Designing a nanobody against a cyanobacterial DUF2470 protein

A helical glutamate stands out at this site on the target, a DUF2470 domain-containing protein from Cyanophyceae. The starting nanobody surrounds it with backbone and side-chain groups from CDR2, while CDR1 meets basic residues and CDR3 lies among histidines and hydrophobic side chains. All structures and binding effects described here are computed predictions, with no laboratory measurement behind them.

Target: MSEPITTTISDRICKHMNEDHSEAIVLYAKVFGNTPEAETAQMINIDPEGMNLSVQIKGETIPIRVTFDHPLKDAEDAHHTLIDMVKQARKS

Starting nanobody: QVQLQESGGGLVQAGGSLRLSCAASGNTDSIVGEGWYRQAPGKERELVAGISLLDRINYADSVKGRFTISRDNAKNTVYLQMNSLKPEDTAVYYCAVKPLKISPSGSENVYWGQGTQVTVSS

The predicted pose of the binder on its target:
């Protein structure tokens, strides 16, 4: 299903990532959000240009914006991009 | 879509050491967790050691201090160093990996290796 990144699609992606892949969200904050001290994190929303994360460091919550290296075309592009970012982070 | 190949099992005397390796191939870019499980005859498969995406490590109580899990992401390989082996450690050891799944309708499948026999004689 290749749908544009609407609010509904963003909510679905965030729900899944928050429920099943919370460590990946922390990794995104650490590597792509320049926040190496991130302890926990939540994906708040995703849009074609990036994603907004809520990141916890020593009990404080800060907002982190991660931008993508290309505008996302649709939900399928979002899925590939999020997987590729884990791949990149594991190499470093 | 991920194939796992365990190696390093065999017969060893009590007090000895073995090092298990698990090489992953195929679509390994999506792996977010790795682990070792074991199953002795007549028993259920149990977690021995796991390592998460953020390098958080978990051991079964029965192996703490004796076993060490590690991974080499460049080689897509996870290891289990087993020291001070006891007859009770005799089992088939299985490598397992968890992929990242983003689709809401997708299966949360764990991929399993074929297993490698470890036999510890007294």
């Amino acid at each position: 299903m290749s749908e544009p990144i609407t609010t509904t699609i963003s909510d679905r992606i965030c729900k899944h990532m928050n429920e099943d892949h919370s460590e990946a969200i922390v990794l995104y904050a650490k590597v792509f959000g320049n926040t190496p001290e991130a302890e926990t994190a939540q994906m708040i929303n995703i849009d074609p240009e990036g994603m907004n994360l809520s990141v916890q460091i020593k009990g404080e919550t800060i907002p982190i914006r991660v931008t993508f290296d290309h505008p996302l075309k649709d939900a399928e592009d979002a899925h590939h991009t999020l997987i590729d970012m884990v791949k990149q982070a594991r190499k470093s | 879509q991920v194939q796992l190949q365990e190696s390093g099992g065999g017969l060893v005397q009590a007090g000895g050491s073995l090092r298990l390796s698990c090489a992953a191939s195929g679509n390994t870019d999506s792996i977010v967790g790795e682990g070792w499980y074991r199953q002795a005859p007549g028993k259920e498969r149990e977690l021995v050691a796991g390592i998460s995406l953020l390098d958080r490590i978990n051991y079964a109580d029965s192996v703490k201090g004796r076993f060490t899990i590690s991974r080499d992401n460049a080689k897509n390989t996870v290891y289990l160093q087993m020291n001070s082996l006891k007859p009770e450690d005799t089992a088939v050891y299985y490598c397992a990996v968890k992929p990242l799944k983003i689709s809401p309708s997708g299966s949360e499948n764990v991929y399993w290796g074929q297993g490698t026999q470890v036999t510890v004689s007294s």

Numbering is sequential along each chain and follows no antibody scheme. Each candidate is built on the running best, initially the starting nanobody, and compared with it.

The first candidate has lysine in place of Ile102, a CDR3 residue that contacts target Met17, His79 and Leu82 and hydrogen-bonds through its backbone to His16. Predicted binding is about the same, so isoleucine stays. Lysine retains only His79, while binder Lys101 and Pro104 gain contact with target His21 and His16, respectively. Those gains and lysine's long hydrocarbon stem may offset the losses.

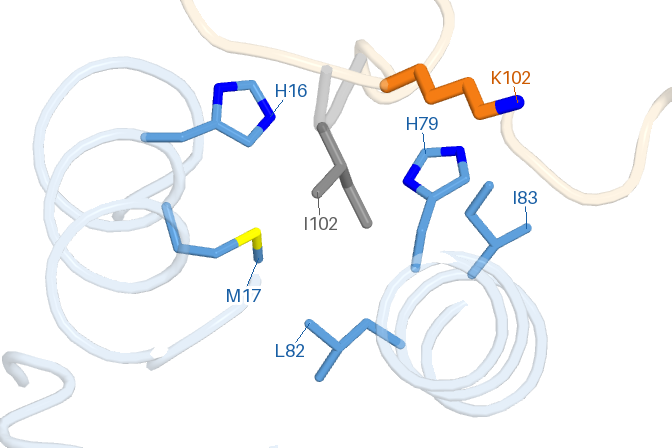
Lysine (orange) in place of Ile102 (gray), with target His16, Met17, His79, Leu82 and Ile83 in blue. Throughout, dashed lines are the polar contacts of just the one model drawn; the text goes by what most predictions agree on, which may be fewer bonds.

Next comes arginine in place of Lys101, whose backbone hydrogen-bonds to target His16 and His21. The candidate scores level with the running best and is set aside. Both bonds persist, probably because they need no particular side chain.

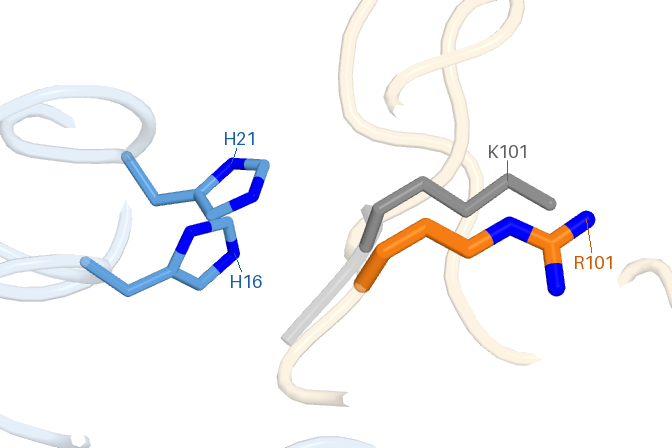
Arginine in place of Lys101, with target His16 and His21.

In CDR2, tryptophan goes in place of Leu53, which nestles against target Glu23, Ala24, Leu27 and Val86 and makes a backbone hydrogen bond to Glu23. Predicted binding is far weaker, and leucine stays. The nanobody can no longer be placed reliably, which suggests that the indole is too large for this space between helices.

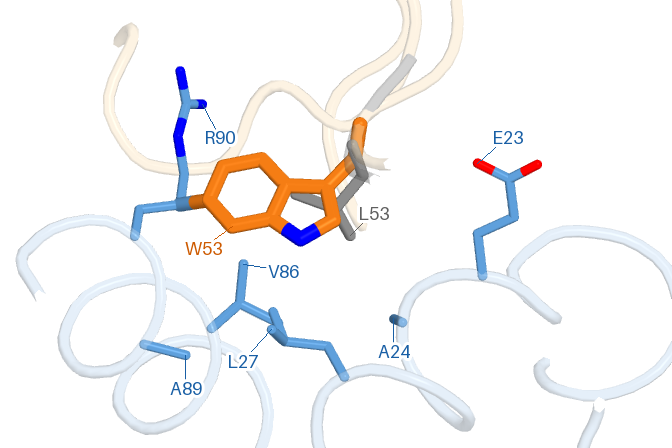
Tryptophan in place of Leu53, with target Glu23, Ala24, Leu27 and Val86.

Proline in place of Gly106 alters a CDR3 position with no lasting target contact. This is expected to enhance affinity, and the candidate becomes the running best. Proline makes no steady contact either, but binder Pro104 now rests against target His16, while binder Ile102 loses target Met17. Proline restricts the backbone, so it may help by shaping the loop.

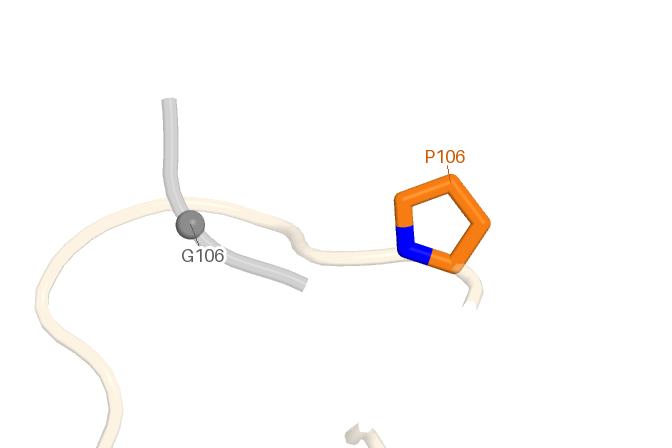
Proline in place of Gly106, with the old binder laid onto the new pose and no target residue near enough to draw.

With Pro106 carried forward, tyrosine is tried in place of Leu53, which here touches target Arg90 as well as its earlier partners. The candidate scores far below the running best and is dropped. No dependable binding arrangement emerges, and crowding by the aromatic ring is a likely cause.

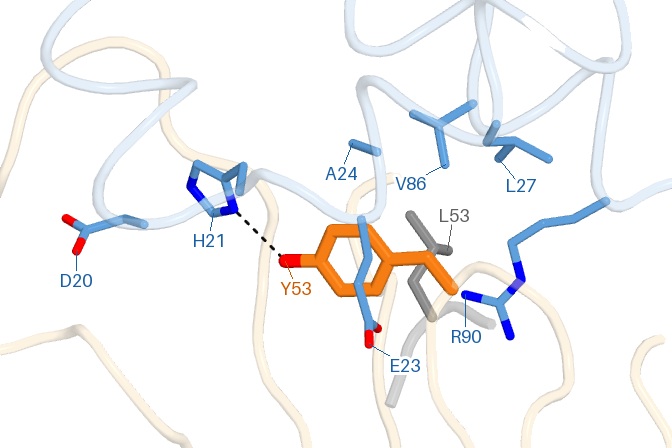
Tyrosine in place of Leu53, with target Glu23, Ala24, Leu27, Val86 and Arg90.

Another candidate puts valine in place of Leu53, amid the same target residues. Predicted affinity hardly moves, and leucine is retained. Valine reaches target Glu23, Leu27 and Arg90 but misses Ala24 and Val86, and binder positions 53 and 54 lose their backbone bonds to Glu23. New contacts may compensate: binder Val32, Ser52 and Leu54 settle against target Val86, Glu23 and Lys30, respectively.

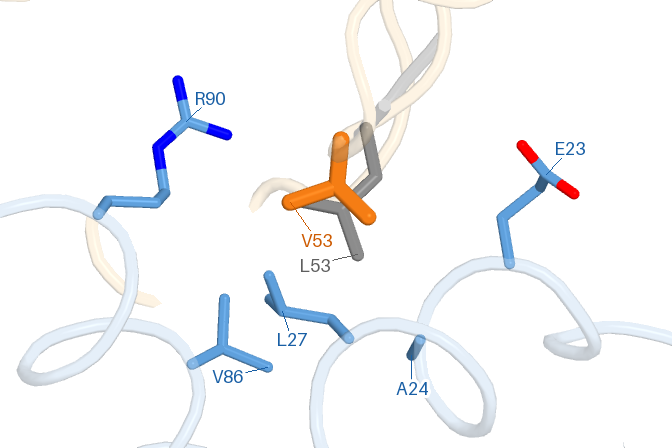
Valine in place of Leu53, with target Glu23, Ala24, Leu27, Val86 and Arg90.

In CDR1, methionine goes in place of Ser30, which leans on target Ile83. Modelled binding is essentially unchanged, so serine remains. Methionine also touches Ile83, and its extra length apparently finds nothing more to engage.

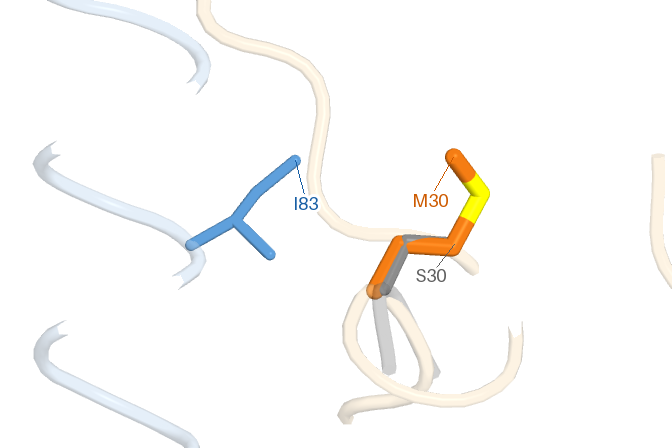
Methionine in place of Ser30, with target Ile83.

Asparagine in place of Lys101 revisits the residue whose backbone bonds to target His16 and His21. Predicted binding is stronger, making this the running best, with both Asn101 and Pro106. The same backbone bonds remain, so they do not explain the gain. A short, neutral side chain may suit the loop's conformation better than lysine or arginine.

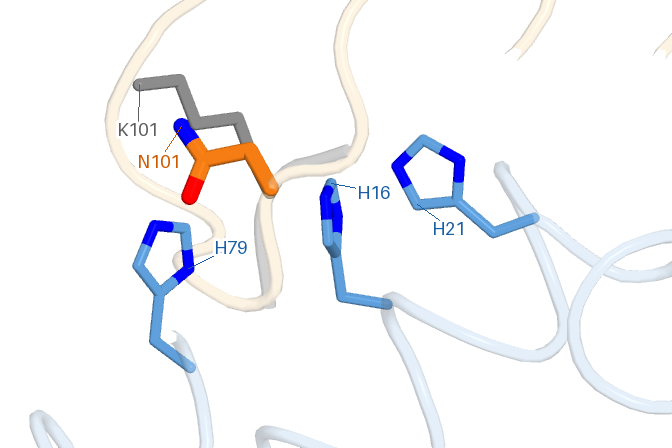
Asparagine in place of Lys101, with target His16, His21 and His79.

The next substitution is histidine in place of Ser52, a CDR2 hydrogen-bond partner of target Glu23. It is expected to reduce affinity and is not kept. Histidine only grazes Glu23, and binder Leu54 loses its backbone bond to that glutamate. The ring probably disturbs this polar network, outweighing new contacts from binder Arg71 to target Arg90 and binder Ile102 to target Leu82.

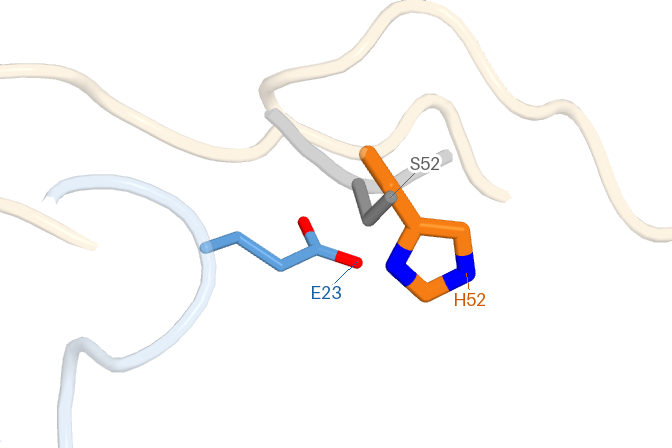
Histidine in place of Ser52, with target Glu23.

Serine is then tried in place of Pro104, which in the running best just brushes target His16. This candidate scores below the running best, so proline stays. Serine's contact is equally faint, leaving the loss unexplained by the interface, though a looser CDR3 is plausible.

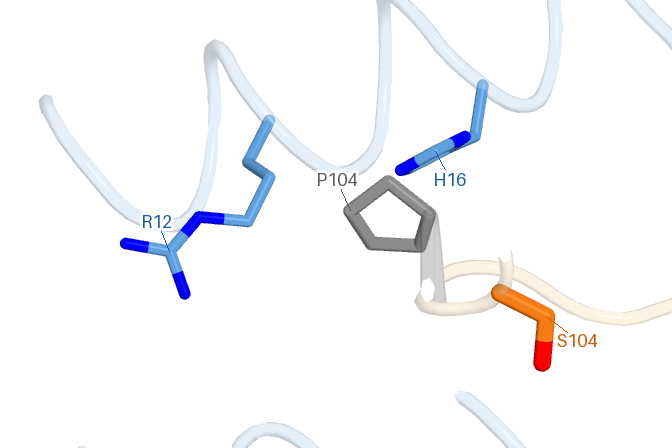
Serine in place of Pro104, with target Arg12 and His16.

Asparagine in place of Asp29 changes a CDR1 residue that lies against target Lys87 and forms a salt bridge with it. Predicted binding is weaker, and aspartate is kept. Asparagine preserves the contact but not the salt bridge. Because the two side chains are similar in shape, the lost charge is the likely reason.

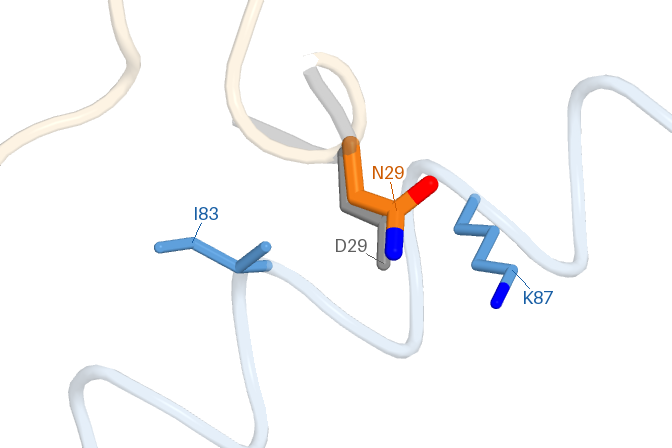
Asparagine in place of Asp29, with target Ile83 and Lys87.

Arginine goes in place of Leu53, which still contacts target Glu23, Ala24, Leu27, Val86 and Arg90. A large fall in predicted affinity rules it out. The modelled complex is too uncertain to assign contacts. A long, charged side chain presumably fits poorly in a partly hydrophobic recess beside Arg90.

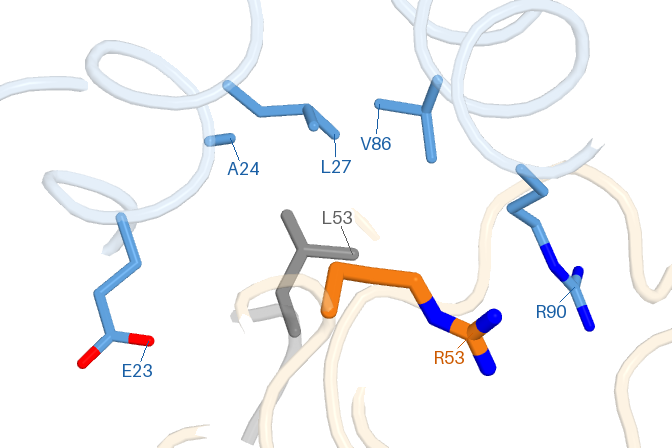
Arginine in place of Leu53, with target Glu23, Ala24, Leu27, Val86 and Arg90.

Methionine in place of Asp29 again changes the salt-bridge partner of target Lys87. The candidate scores far below the running best and is discarded. Methionine only skims target Ile83 and Lys87. Losing close contact as well as charge may explain why it fares worse than asparagine.

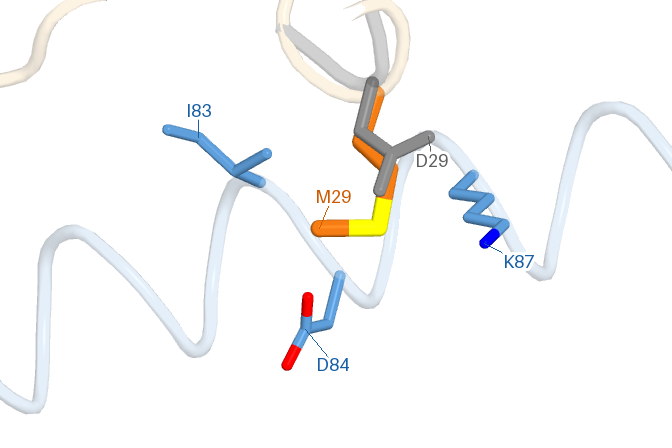
Methionine in place of Asp29, with target Ile83, Asp84 and Lys87.

Tryptophan in place of Leu53 returns, now alongside Asn101 and Pro106, in the recess lined by target Ala24, Leu27 and Val86. It is expected to reduce affinity sharply, and leucine stays. Again there is no trustworthy placement, suggesting that the CDR3 changes cannot make up for excess bulk here.

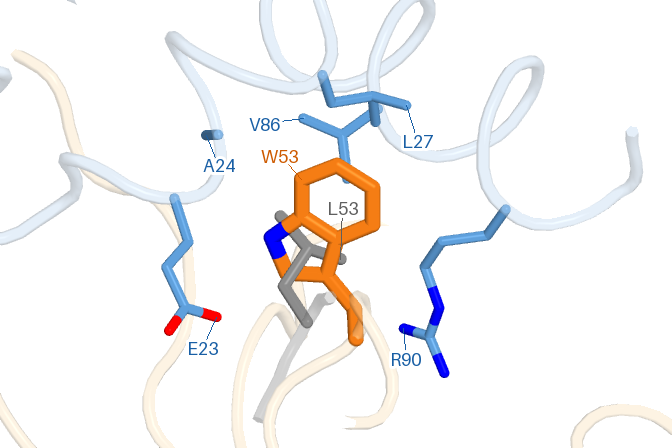
Tryptophan in place of Leu53, with target Glu23, Ala24, Leu27, Val86 and Arg90.

Serine is tried in place of Ile102, which in the running best sits against target Ile13, Met17, Ala78 and His79. Predicted binding is much weaker, so isoleucine remains. Serine touches His79 and hydrogen-bonds to it through backbone and side chain, but loses the other partners. It probably lacks the hydrocarbon surface that isoleucine, or even lysine, can offer this patch.

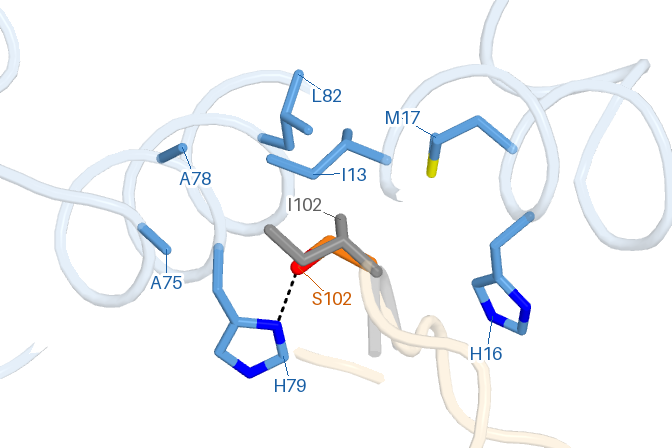
Serine in place of Ile102, with target Ile13, Met17, Ala78 and His79.

Tyrosine in place of Ser30 alters the binder's CDR1 contact with target Ile83. The result scores far below the running best and is not carried forward. Tyrosine still touches Ile83, so the contacts give no clear explanation. A rigid ring may be harder to accommodate than flexible methionine.

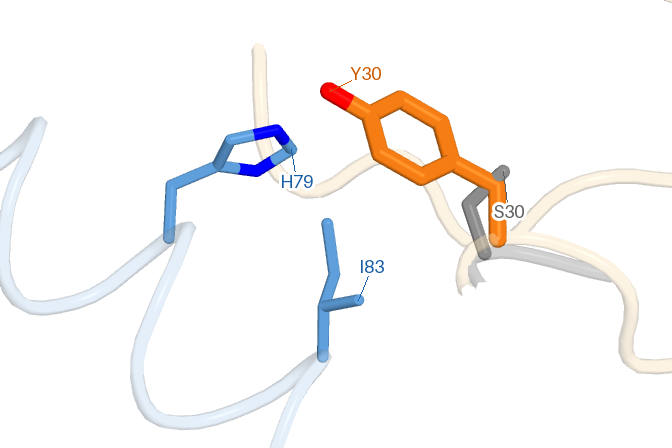
Tyrosine in place of Ser30, with target His79 and Ile83.

Asparagine goes in place of Arg56, a CDR2 residue that forms a salt bridge with target Glu23. Predicted binding holds steady, and arginine is retained. Asparagine hydrogen-bonds to Glu23, so a neutral polar partner appears sufficient here.

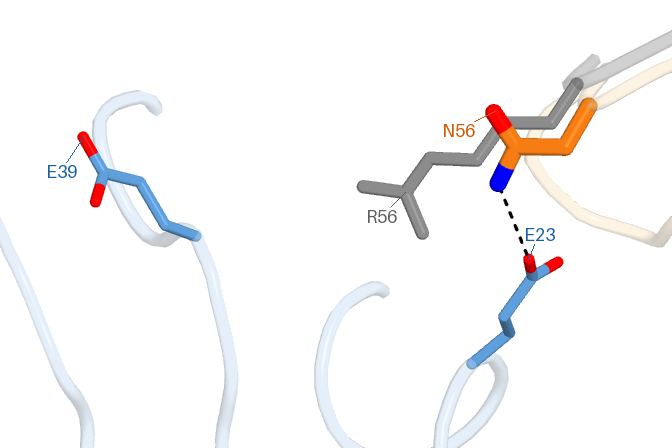
Asparagine in place of Arg56, with target Glu23 and Glu39.

The best design overall has proline in place of Gly106 and asparagine in place of Lys101, and its predicted binding is far stronger than that of the starting nanobody.

Final nanobody: QVQLQESGGGLVQAGGSLRLSCAASGNTDSIVGEGWYRQAPGKERELVAGISLLDRINYADSVKGRFTISRDNAKNTVYLQMNSLKPEDTAVYYCAVKPLNISPSPSENVYWGQGTQVTVSS

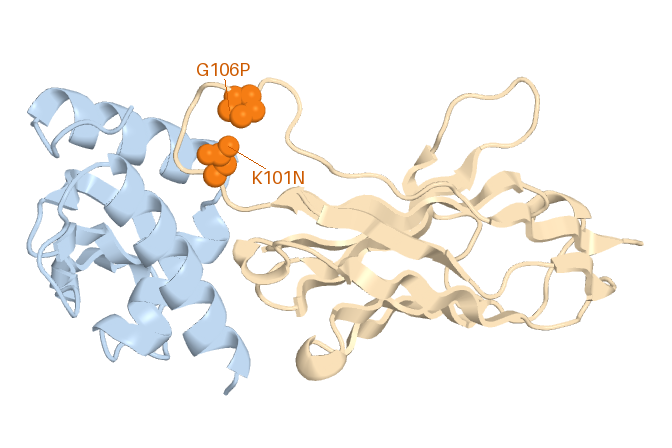
The final complex, with the target pale blue, the binder pale orange and the substituted side chains Asn101 and Pro106 as orange spheres.

Against this target, the predictions favor a compact CDR2 around target Glu23. That means a small hydrogen-bonding residue at binder position 52, leucine or valine at 53, and a polar partner such as arginine or asparagine at 56. In CDR1 they favor aspartate at 29, facing target Lys87, and serine or methionine at 30. The confidently modelled final interface also has binder Glu34 paired with target Arg90 and binder Leu54 and Leu100 on hydrophobic surfaces, though no substitution tests those positions.

In CDR3, the predictions favor asparagine at 101, with its backbone bonded to target His16 and His21, ample hydrocarbon at 102, and prolines at 104 and 106, probably for loop shape. They argue against aromatic rings or arginine at 53, histidine at 52, tyrosine at 30, serine at 102 or 104, and losing the negative charge at 29.